# Mutating a nanobody against a Thermotogales DUF370 protein

The nanobody covers a largely hydrophobic patch of β-strands on the DUF370 domain-containing protein from Thermotogales, together with adjoining loops and an arginine on a helix. Its CDR2 and the framework just beyond pair with a target strand through backbone hydrogen bonds, while CDR3 rests alongside.

Target sequence: MSEAVARINENVYIVRDRVIAVIPITSTVSRRIRASSQLGGKMVNLSYGKECKSIVFMDSGHSLLLAEPALEVRKKIWG

Starting nanobody: DVQLVESGGGLVQPGGSLRLSCAASGFTSSVNGYGWFRQAPGKEREFIGAILWSGAVMFYAVSVKGRFTISRDNSKNTLYLQMNSLRPEDTAVYYCAAGSTLSRDEEEYQYWGQGTLVTVSS

Folding the sequences together gives this model.
Amino acid sequence: MSEAVARINENVYIVRDRVIAVIPITSTVSRRIRASSQLGGKMVNLSYGKECKSIVFMDSGHSLLLAEPALEVRKKIWG
Amino acid sequence: DVQLVESGGGLVQPGGSLRLSCAASGFTSSVNGYGWFRQAPGKEREFIGAILWSGAVMFYAVSVKGRFTISRDNSKNTLYLQMNSLRPEDTAVYYCAAGSTLSRDEEEYQYWGQGTLVTVSS
Repeated sequence: MSEAVARINENVYIVRDRVIAVIPITSTVSRRIRASSQLGGKMVNLSYGKECKSIVFMDSGHSLLLAEPALEVRKKIWG
Repeated sequence: DVQLVESGGGLVQPGGSLRLSCAASGFTSSVNGYGWFRQAPGKEREFIGAILWSGAVMFYAVSVKGRFTISRDNSKNTLYLQMNSLRPEDTAVYYCAAGSTLSRDEEEYQYWGQGTLVTVSS
């Protein structure tokens, strides 16, 4: 039973209790992401070529860019 | 330096399952992610999936469609690739890789194993 692991889509799986936050990507957030792109490879694009709509912050310091809206992602992670 | 050794390859029938192992040895604190790749004869190396060093994130190529699962055993410093519902087009040399970032791009991986052959044929 993988209740600890959230399936975000058919290709992306995230351990729920290692997530710090999930926020929507707005134009303001997008500018901040580009300004922070030099964070030593800890920003991972998992949108599979689609427009990024949310960002997930992991307790490891990694940021994950996702094509799913933040509300959808939050429901999958926290129910 | 990190050394990676794949094992578990072999001949398997279509529809079968196979579990590959990747033993990591040596040390570098700069590794953030592990990936699995494969290369069929005459084709370019193809990304299969990757896992964060902590095990908290896994992601996969569309081509494997939920048939493959990556896992890691921290106590043995070993990465696994569980392959289910195998098809002839899965025939390839399978490589594990380690890199400073978690990525689907092979250019982001600095350390590579020698590969293990998987043949799917009746």

The structures are predictions, and every outcome is computed from them rather than measured. Numbering runs sequentially along each chain, without an antibody scheme. Each mutant is made from, and compared with, the best design so far, called the reference. Target residues are labelled as such; all others belong to the nanobody.

1. N32L replaces a CDR1 asparagine that only grazes target His62. The mutant ranks about level with the starting design, which remains the reference. Leucine does settle against the histidine ring, but this extra contact apparently adds little.

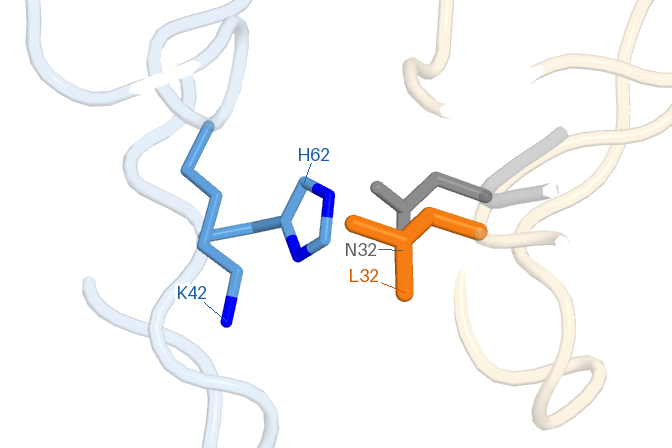
N32L beside target Lys42 and His62, with the old side chain gray, the new one orange and target residues blue. These views use one predicted model apiece and draw its polar contacts as dashes; the description keeps to bonds found in a majority of the models.

2. S54R and F59S change two CDR2 residues: Ser54 brushes target Arg18, and Phe59 lies against target Val12 and Leu46. The pair ranks far worse, and no reliable pose emerges. Serine would uncover a hydrophobic patch, and arginine would bring like charges together, so either could be responsible.

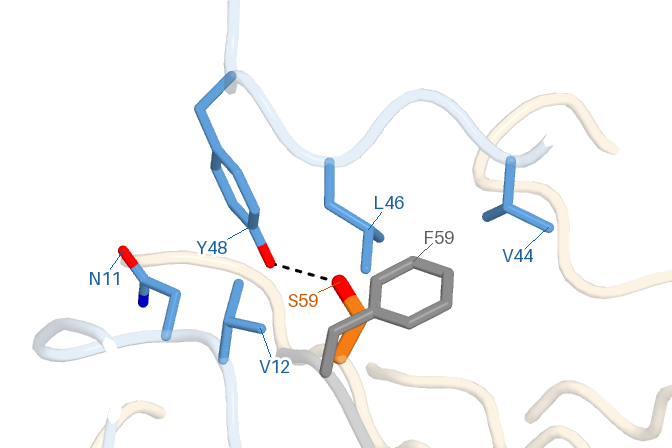
F59S with target Val12, Val44 and Leu46.

3. N32R, F59G, T101V and L102G span all three CDRs. Asn32 skims target His62, Phe59 covers target Val12 and Leu46, Thr101 hydrogen-bonds to the backbone of target Gly41, and Leu102 meets target Val44. By the score this mutant is far inferior. Its placement is uncertain, plausibly because two hydrophobic side chains and a hydrogen-bonding hydroxyl disappear at once.

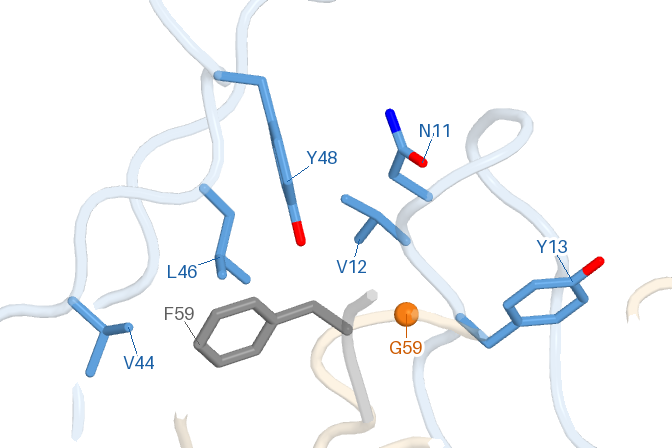
F59G among target Val12, Tyr13, Val44 and Leu46.

4. M58W alters a CDR2 methionine that rests on target Tyr13 and pairs with its backbone. The mutant ranks better and becomes the reference. Tryptophan keeps both interactions and also reaches target Val5, while neighbouring Val57 picks up target Ile14. The broad indole probably helps by covering more of the strand surface without disturbing the pairing.

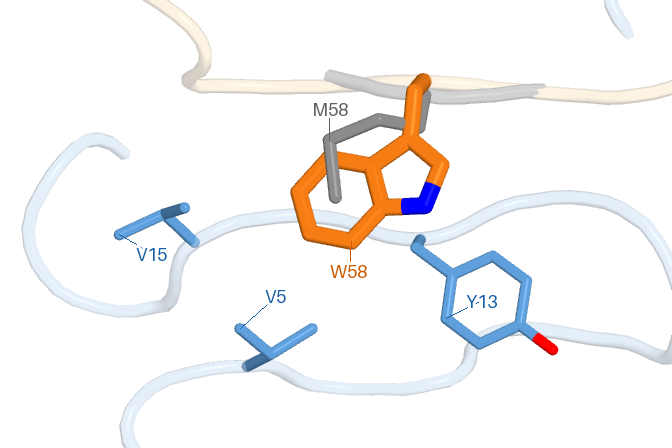
M58W with target Val5, Tyr13 and Val15.

5. L52Y puts an aromatic ring in place of the CDR2 leucine that leans on target His62. The result is far inferior by the score, with no dependable model of the complex. As this is the only mutation, the loss belongs to position 52, where the longer, more rigid tyrosine may not fit.

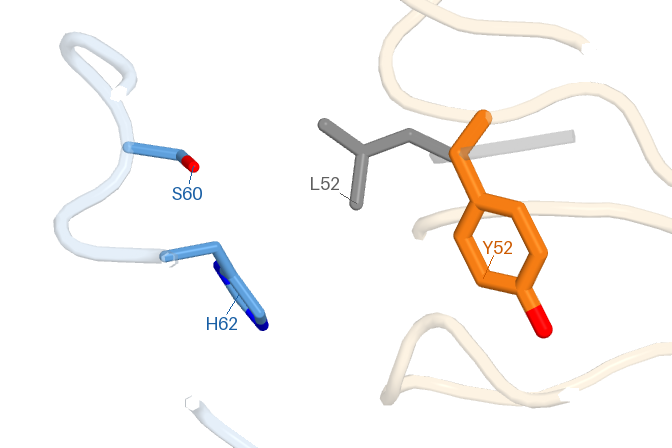
L52Y near target Ser60 and His62.

6. Y34M, V57I, W58M and R104D come together. Tyr34 in CDR1 has no lasting contact, Val57 touches target Ile14 and Leu64, Trp58 covers target Val5 and Tyr13, and Arg104 in CDR3 lies against target Tyr48. The combination ranks worse. Met34 stays out of contact, Ile57 meets target Met58 and Leu64, the restored methionine loses target Val5, and Asp104 leaves target Tyr48. Giving up tryptophan likely contributes, although the effects cannot be separated.

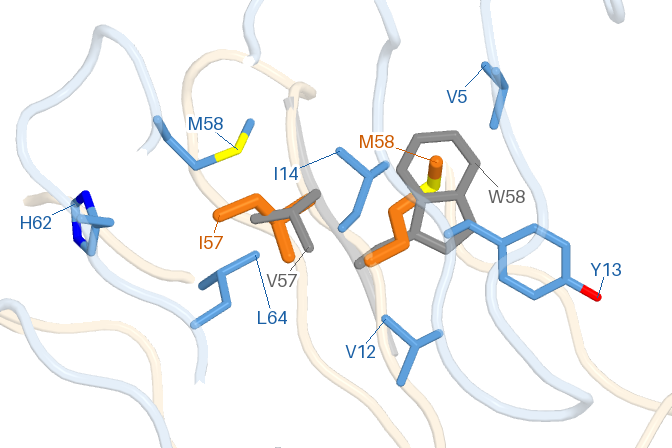
W58M and V57I with target Val5, Tyr13, Ile14, Met58 and Leu64.

7. L52T and V57I modify the leucine on target His62 and the valine on target Ile14 and Leu64. This mutant ranks far worse. Ile57 keeps both partners and adds target Met58 and His62, but Thr52 scarcely reaches the histidine. The shorter, more polar threonine is the likelier culprit, though it is not tested alone.

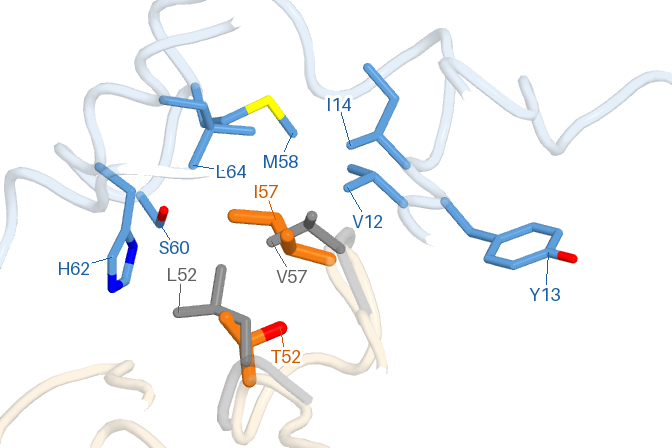
V57I and L52T with target Ile14, Met58, His62 and Leu64.

8. N32T changes a residue with no persistent contact in this reference, and F59L changes the ring now spanning target Val12, Val44 and Leu46. By the score the pair is far inferior, and its pose cannot be trusted. Leucine is still hydrophobic, so if position 59 is the cause, the patch seems to need the size and flat shape of phenylalanine.

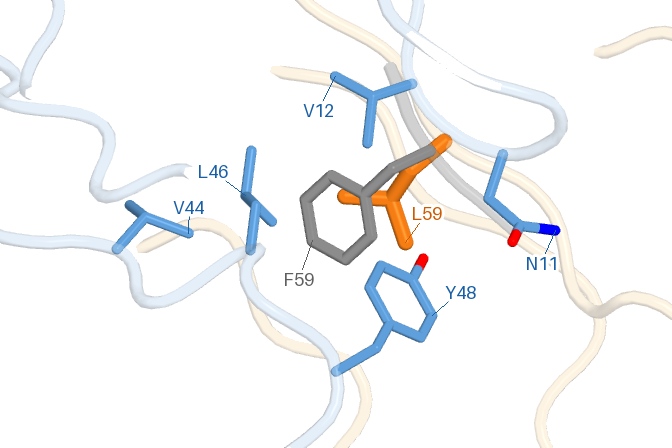
F59L facing target Val12, Val44 and Leu46.

9. W58R and T101R replace the tryptophan over target Val5 and Tyr13 and the threonine hydrogen-bonded to target Gly41. The double mutant ranks better, and both arginines pass into the new reference. Arg58 keeps the backbone pairing and side-chain contact with target Tyr13, as its long aliphatic stem and flat guanidinium would allow. Arg101 touches target Gly41 without the hydrogen bond, and Val57 trades target Ile14 for target Met58. These contacts do not explain the gain.

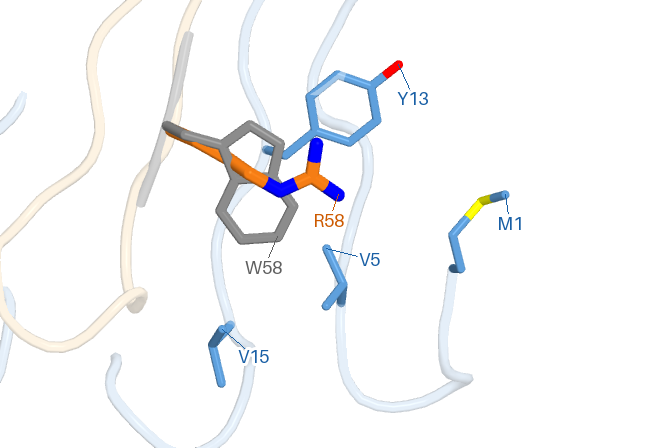
W58R with target Met1, Val5, Tyr13 and Val15.

10. G55S adds a small side chain to a CDR2 glycine in glancing contact with target Val15. It ranks far worse, leaving no credible docked arrangement. Glycine permits backbone angles that other residues resist, and this version of the loop may depend on that freedom; the faint contact itself offers no explanation.

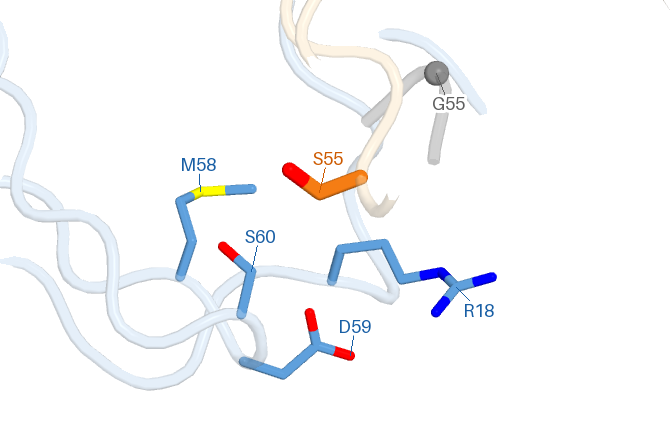
G55S laid onto the reference pose, near target Arg18, Met58, Asp59 and Ser60.

11. A56W and R58L both fall in the pairing strand. Ala56 bonds to the backbone of target Val15 and touches target Arg18, while Arg58 pairs with target Tyr13. The mutant is far inferior by the score and cannot be placed reliably. An indole at position 56 may crowd the strands apart, though the leucine could also contribute.

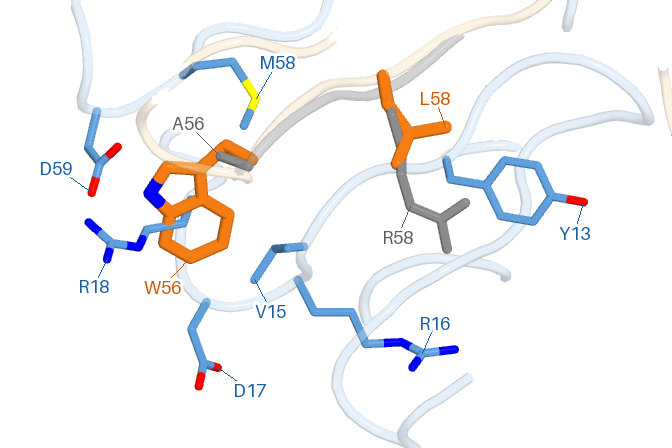
A56W and R58L superposed on the reference pose, with target Tyr13, Val15 and Arg18.

12. G55W, V57Y, F59L and R101N affect Gly55 near target Val15, Val57 on target Met58 and Leu64, Phe59 on target Val12, Val44 and Leu46, and Arg101 on target Gly41. Together they rank far worse, and the prediction settles on no clear complex. Adding two bulky rings to CDR2 while shrinking Phe59 probably spoils its fit to the sheet.

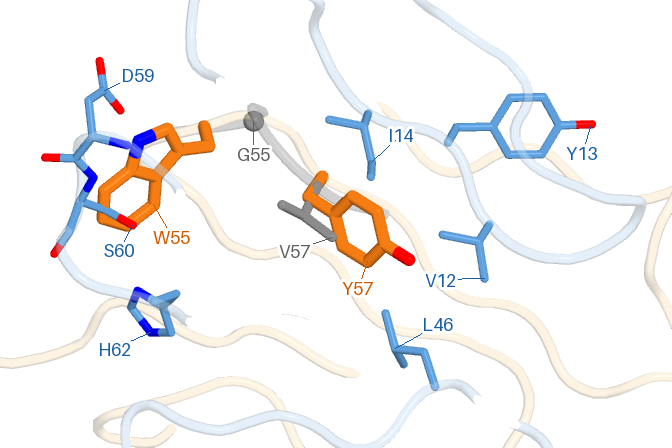
V57Y and G55W laid onto the reference pose, with target Val12, Ile14, Ser60 and His62.

13. N32D, R58H, F59D and L102G replace Asn32 at the fringe of target His62, Arg58 on target Tyr13, Phe59 on its hydrophobic patch, and Leu102 on target Val44. The outcome is far inferior by the score, without a convincing pose. Burying aspartate against valine and leucine should be costly, making F59D a reasonable suspect among the four.

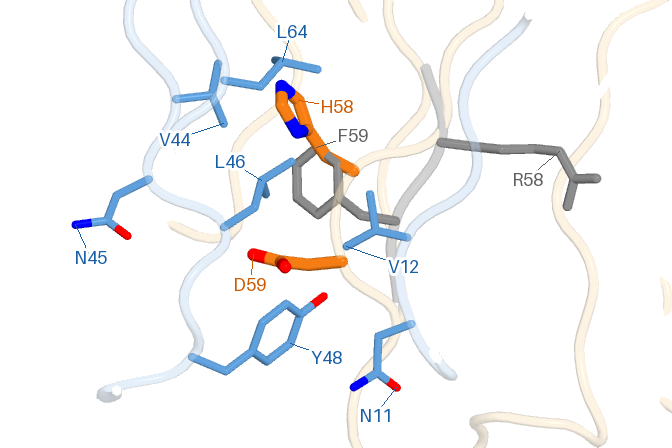
R58H and F59D superposed on the reference pose, with target Val12, Val44, Leu46 and Leu64.

14. W53R, S54D, V57I and S103T alter three CDR2 residues and one in CDR3. Of these, only Val57 makes steady contact, with target Met58 and Leu64. The mutant is superior by the score, and all four mutations enter the reference. Asp54 forms a salt bridge with target Arg18, Ile57 adds target Ile14 and His62, and Leu102 now reaches that histidine too. Arg53 and Thr103 have no regular partner. Charge pairing and fuller hydrophobic packing are plausible causes, but neither is isolated, and Ile57 also appears in mutants 6 and 7, which rank below their reference.

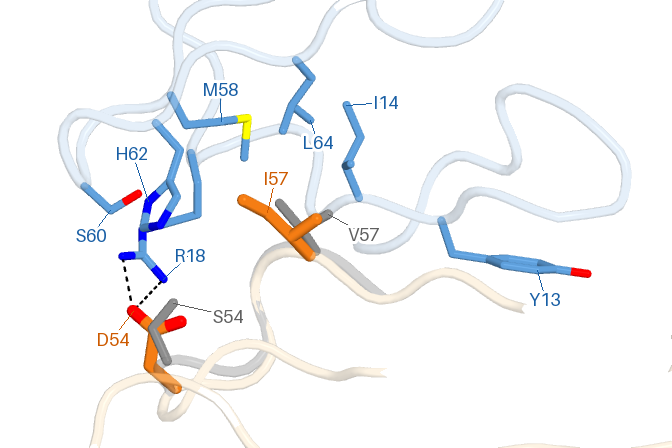
V57I and S54D with target Ile14, Arg18, Met58, His62 and Leu64.

15. Y34M, now on its own, replaces a CDR1 tyrosine that makes no sustained contact with the target. The ranking is essentially unchanged and the reference stays. Methionine finds no partner either, which suggests that the interface depends little on this side chain.

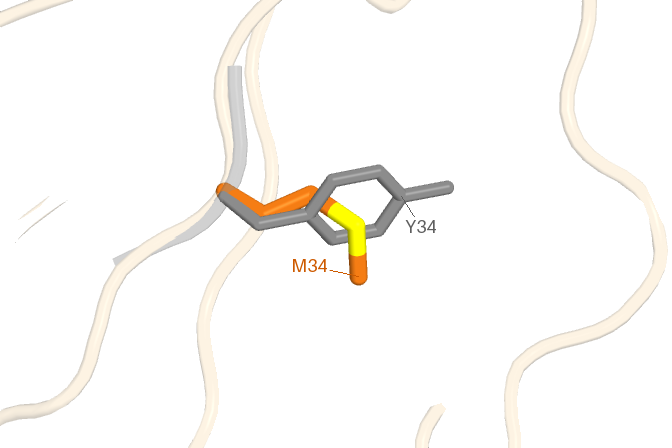
Y34M, with no target residue near enough to draw.

16. D54Y, A56M, R58M and R104M change the aspartate bridged to target Arg18, the alanine beside target Val15 and Arg18, the arginine on target Tyr13, and the arginine now just brushing target Tyr48. This set ranks worse. The backbone pairing survives, Met56 spreads over target Val15, Arg18, Met58 and Ser60, and Met104 lies against target Tyr48, but Tyr54 has no stable contact. The lost salt bridge may outweigh the added packing.

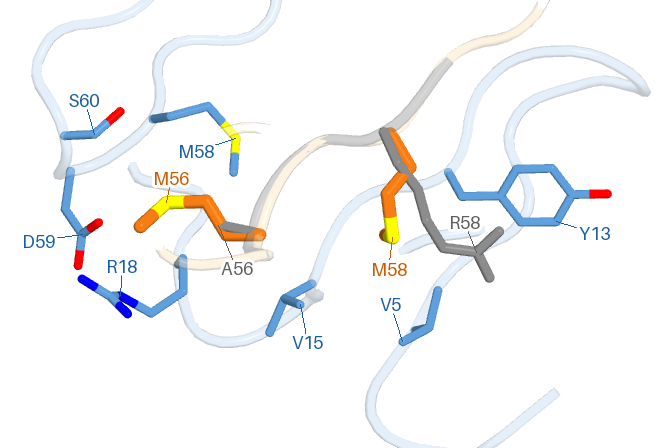
A56M and R58M with target Tyr13, Val15, Arg18, Met58 and Ser60.

17. G55S returns with S100T; Gly55 grazes target Val15, and Ser100 in CDR3 has no consistent contact. The mutant ranks about the same, so neither mutation is kept. Both new residues behave much like the old ones. The contrast with mutant 10 suggests that tolerance of serine depends on its surroundings, perhaps the changed neighbours in CDR2.

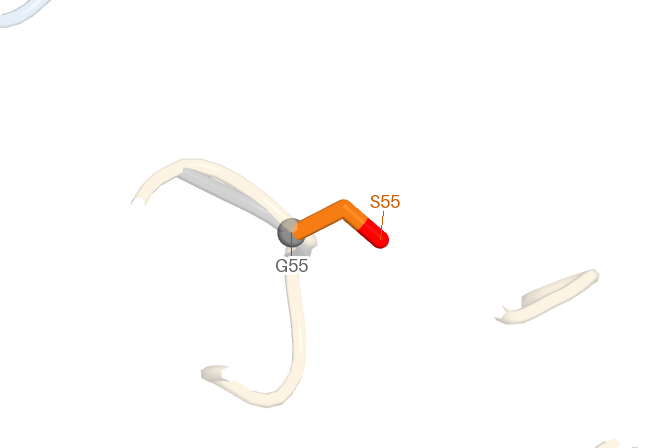
G55S, with no target residue within drawing distance.

18. G55S is next paired with R104S, changing residues that lightly touch target Val15 and Tyr48, respectively. By the score the mutant is on a par with the reference, which stands. Ser55 keeps its faint contact and Ser104 has no steady one, so the light touch on target Tyr48 seems dispensable here.

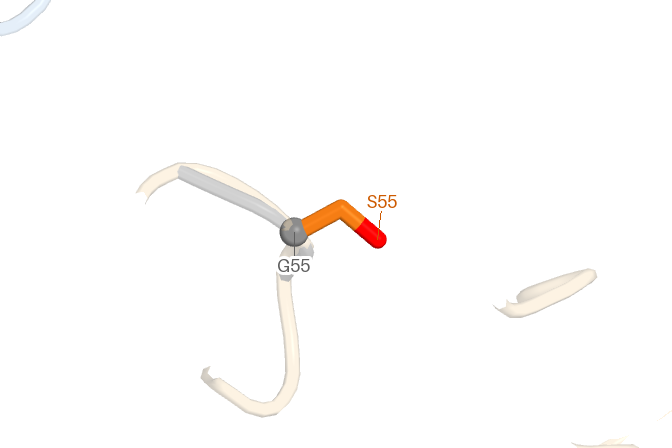
G55S in close-up, without a target residue close enough to show.

19. G55L and A56G replace the glycine skimming target Val15 and the alanine that pairs with that valine and touches target Arg18. The mutant ranks far worse. It adopts a different pose, with Leu55 against target Arg32 and Ile33 and Gly56 out of steady contact. A bulky residue followed by a flexible one may reshape the end of the pairing strand.

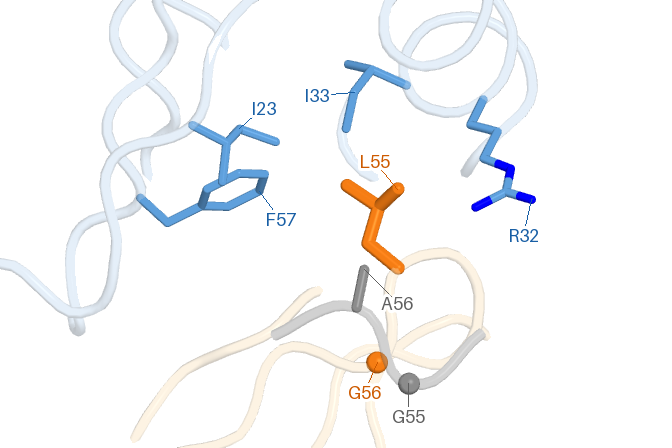
G55L and A56G with the reference laid onto the mutant's pose, near target Ile23, Arg32, Ile33 and Phe57.

The best design overall is mutant 14, which carries W53R, S54D, V57I, M58R, T101R and S103T relative to the start. It ranks far better than the starting nanobody, and its interface is predicted with confidence.

Final nanobody: DVQLVESGGGLVQPGGSLRLSCAASGFTSSVNGYGWFRQAPGKEREFIGAILRDGAIRFYAVSVKGRFTISRDNSKNTLYLQMNSLRPEDTAVYYCAAGSRLTRDEEEYQYWGQGTLVTVSS

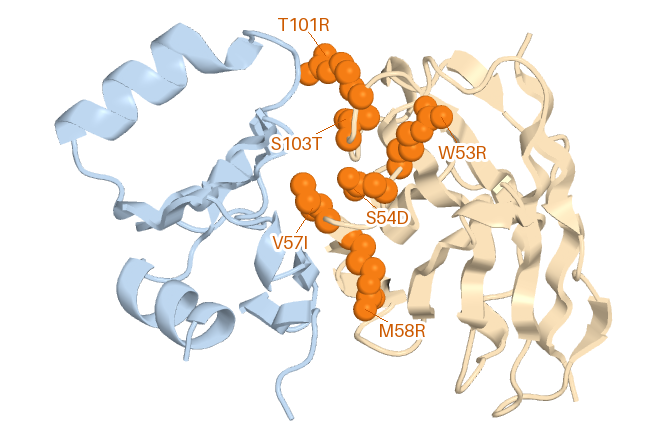
The final complex, with the target pale blue, the nanobody pale orange and side chains that differ from the start as orange spheres.

Against this target, the predictions favor a strand whose backbone pairs through Ala56, Arg58 and Tyr60 with target Val15, Tyr13 and Asn11. Around it they favor closely fitted hydrophobic side chains: leucine at 52 on target His62, isoleucine or valine at 57 toward target Leu64, and phenylalanine at 59 across target Val12, Val44 and Leu46. Position 58 suits a long or broad side chain over target Tyr13, either tryptophan or, in company with Arg101 on target Gly41, arginine. At the edges, the best design sets Asp54 against target Arg18 and Val62 against target Tyr48.

The predictions disfavor tyrosine at 52. On the weaker evidence of combined mutations, they also disfavor shortening Leu52, replacing Phe59 or Ala56, losing the acid at 54, and placing bulk at 55, where even serine is tolerated only in some backgrounds. Extra contacts alone do not ensure a better rank.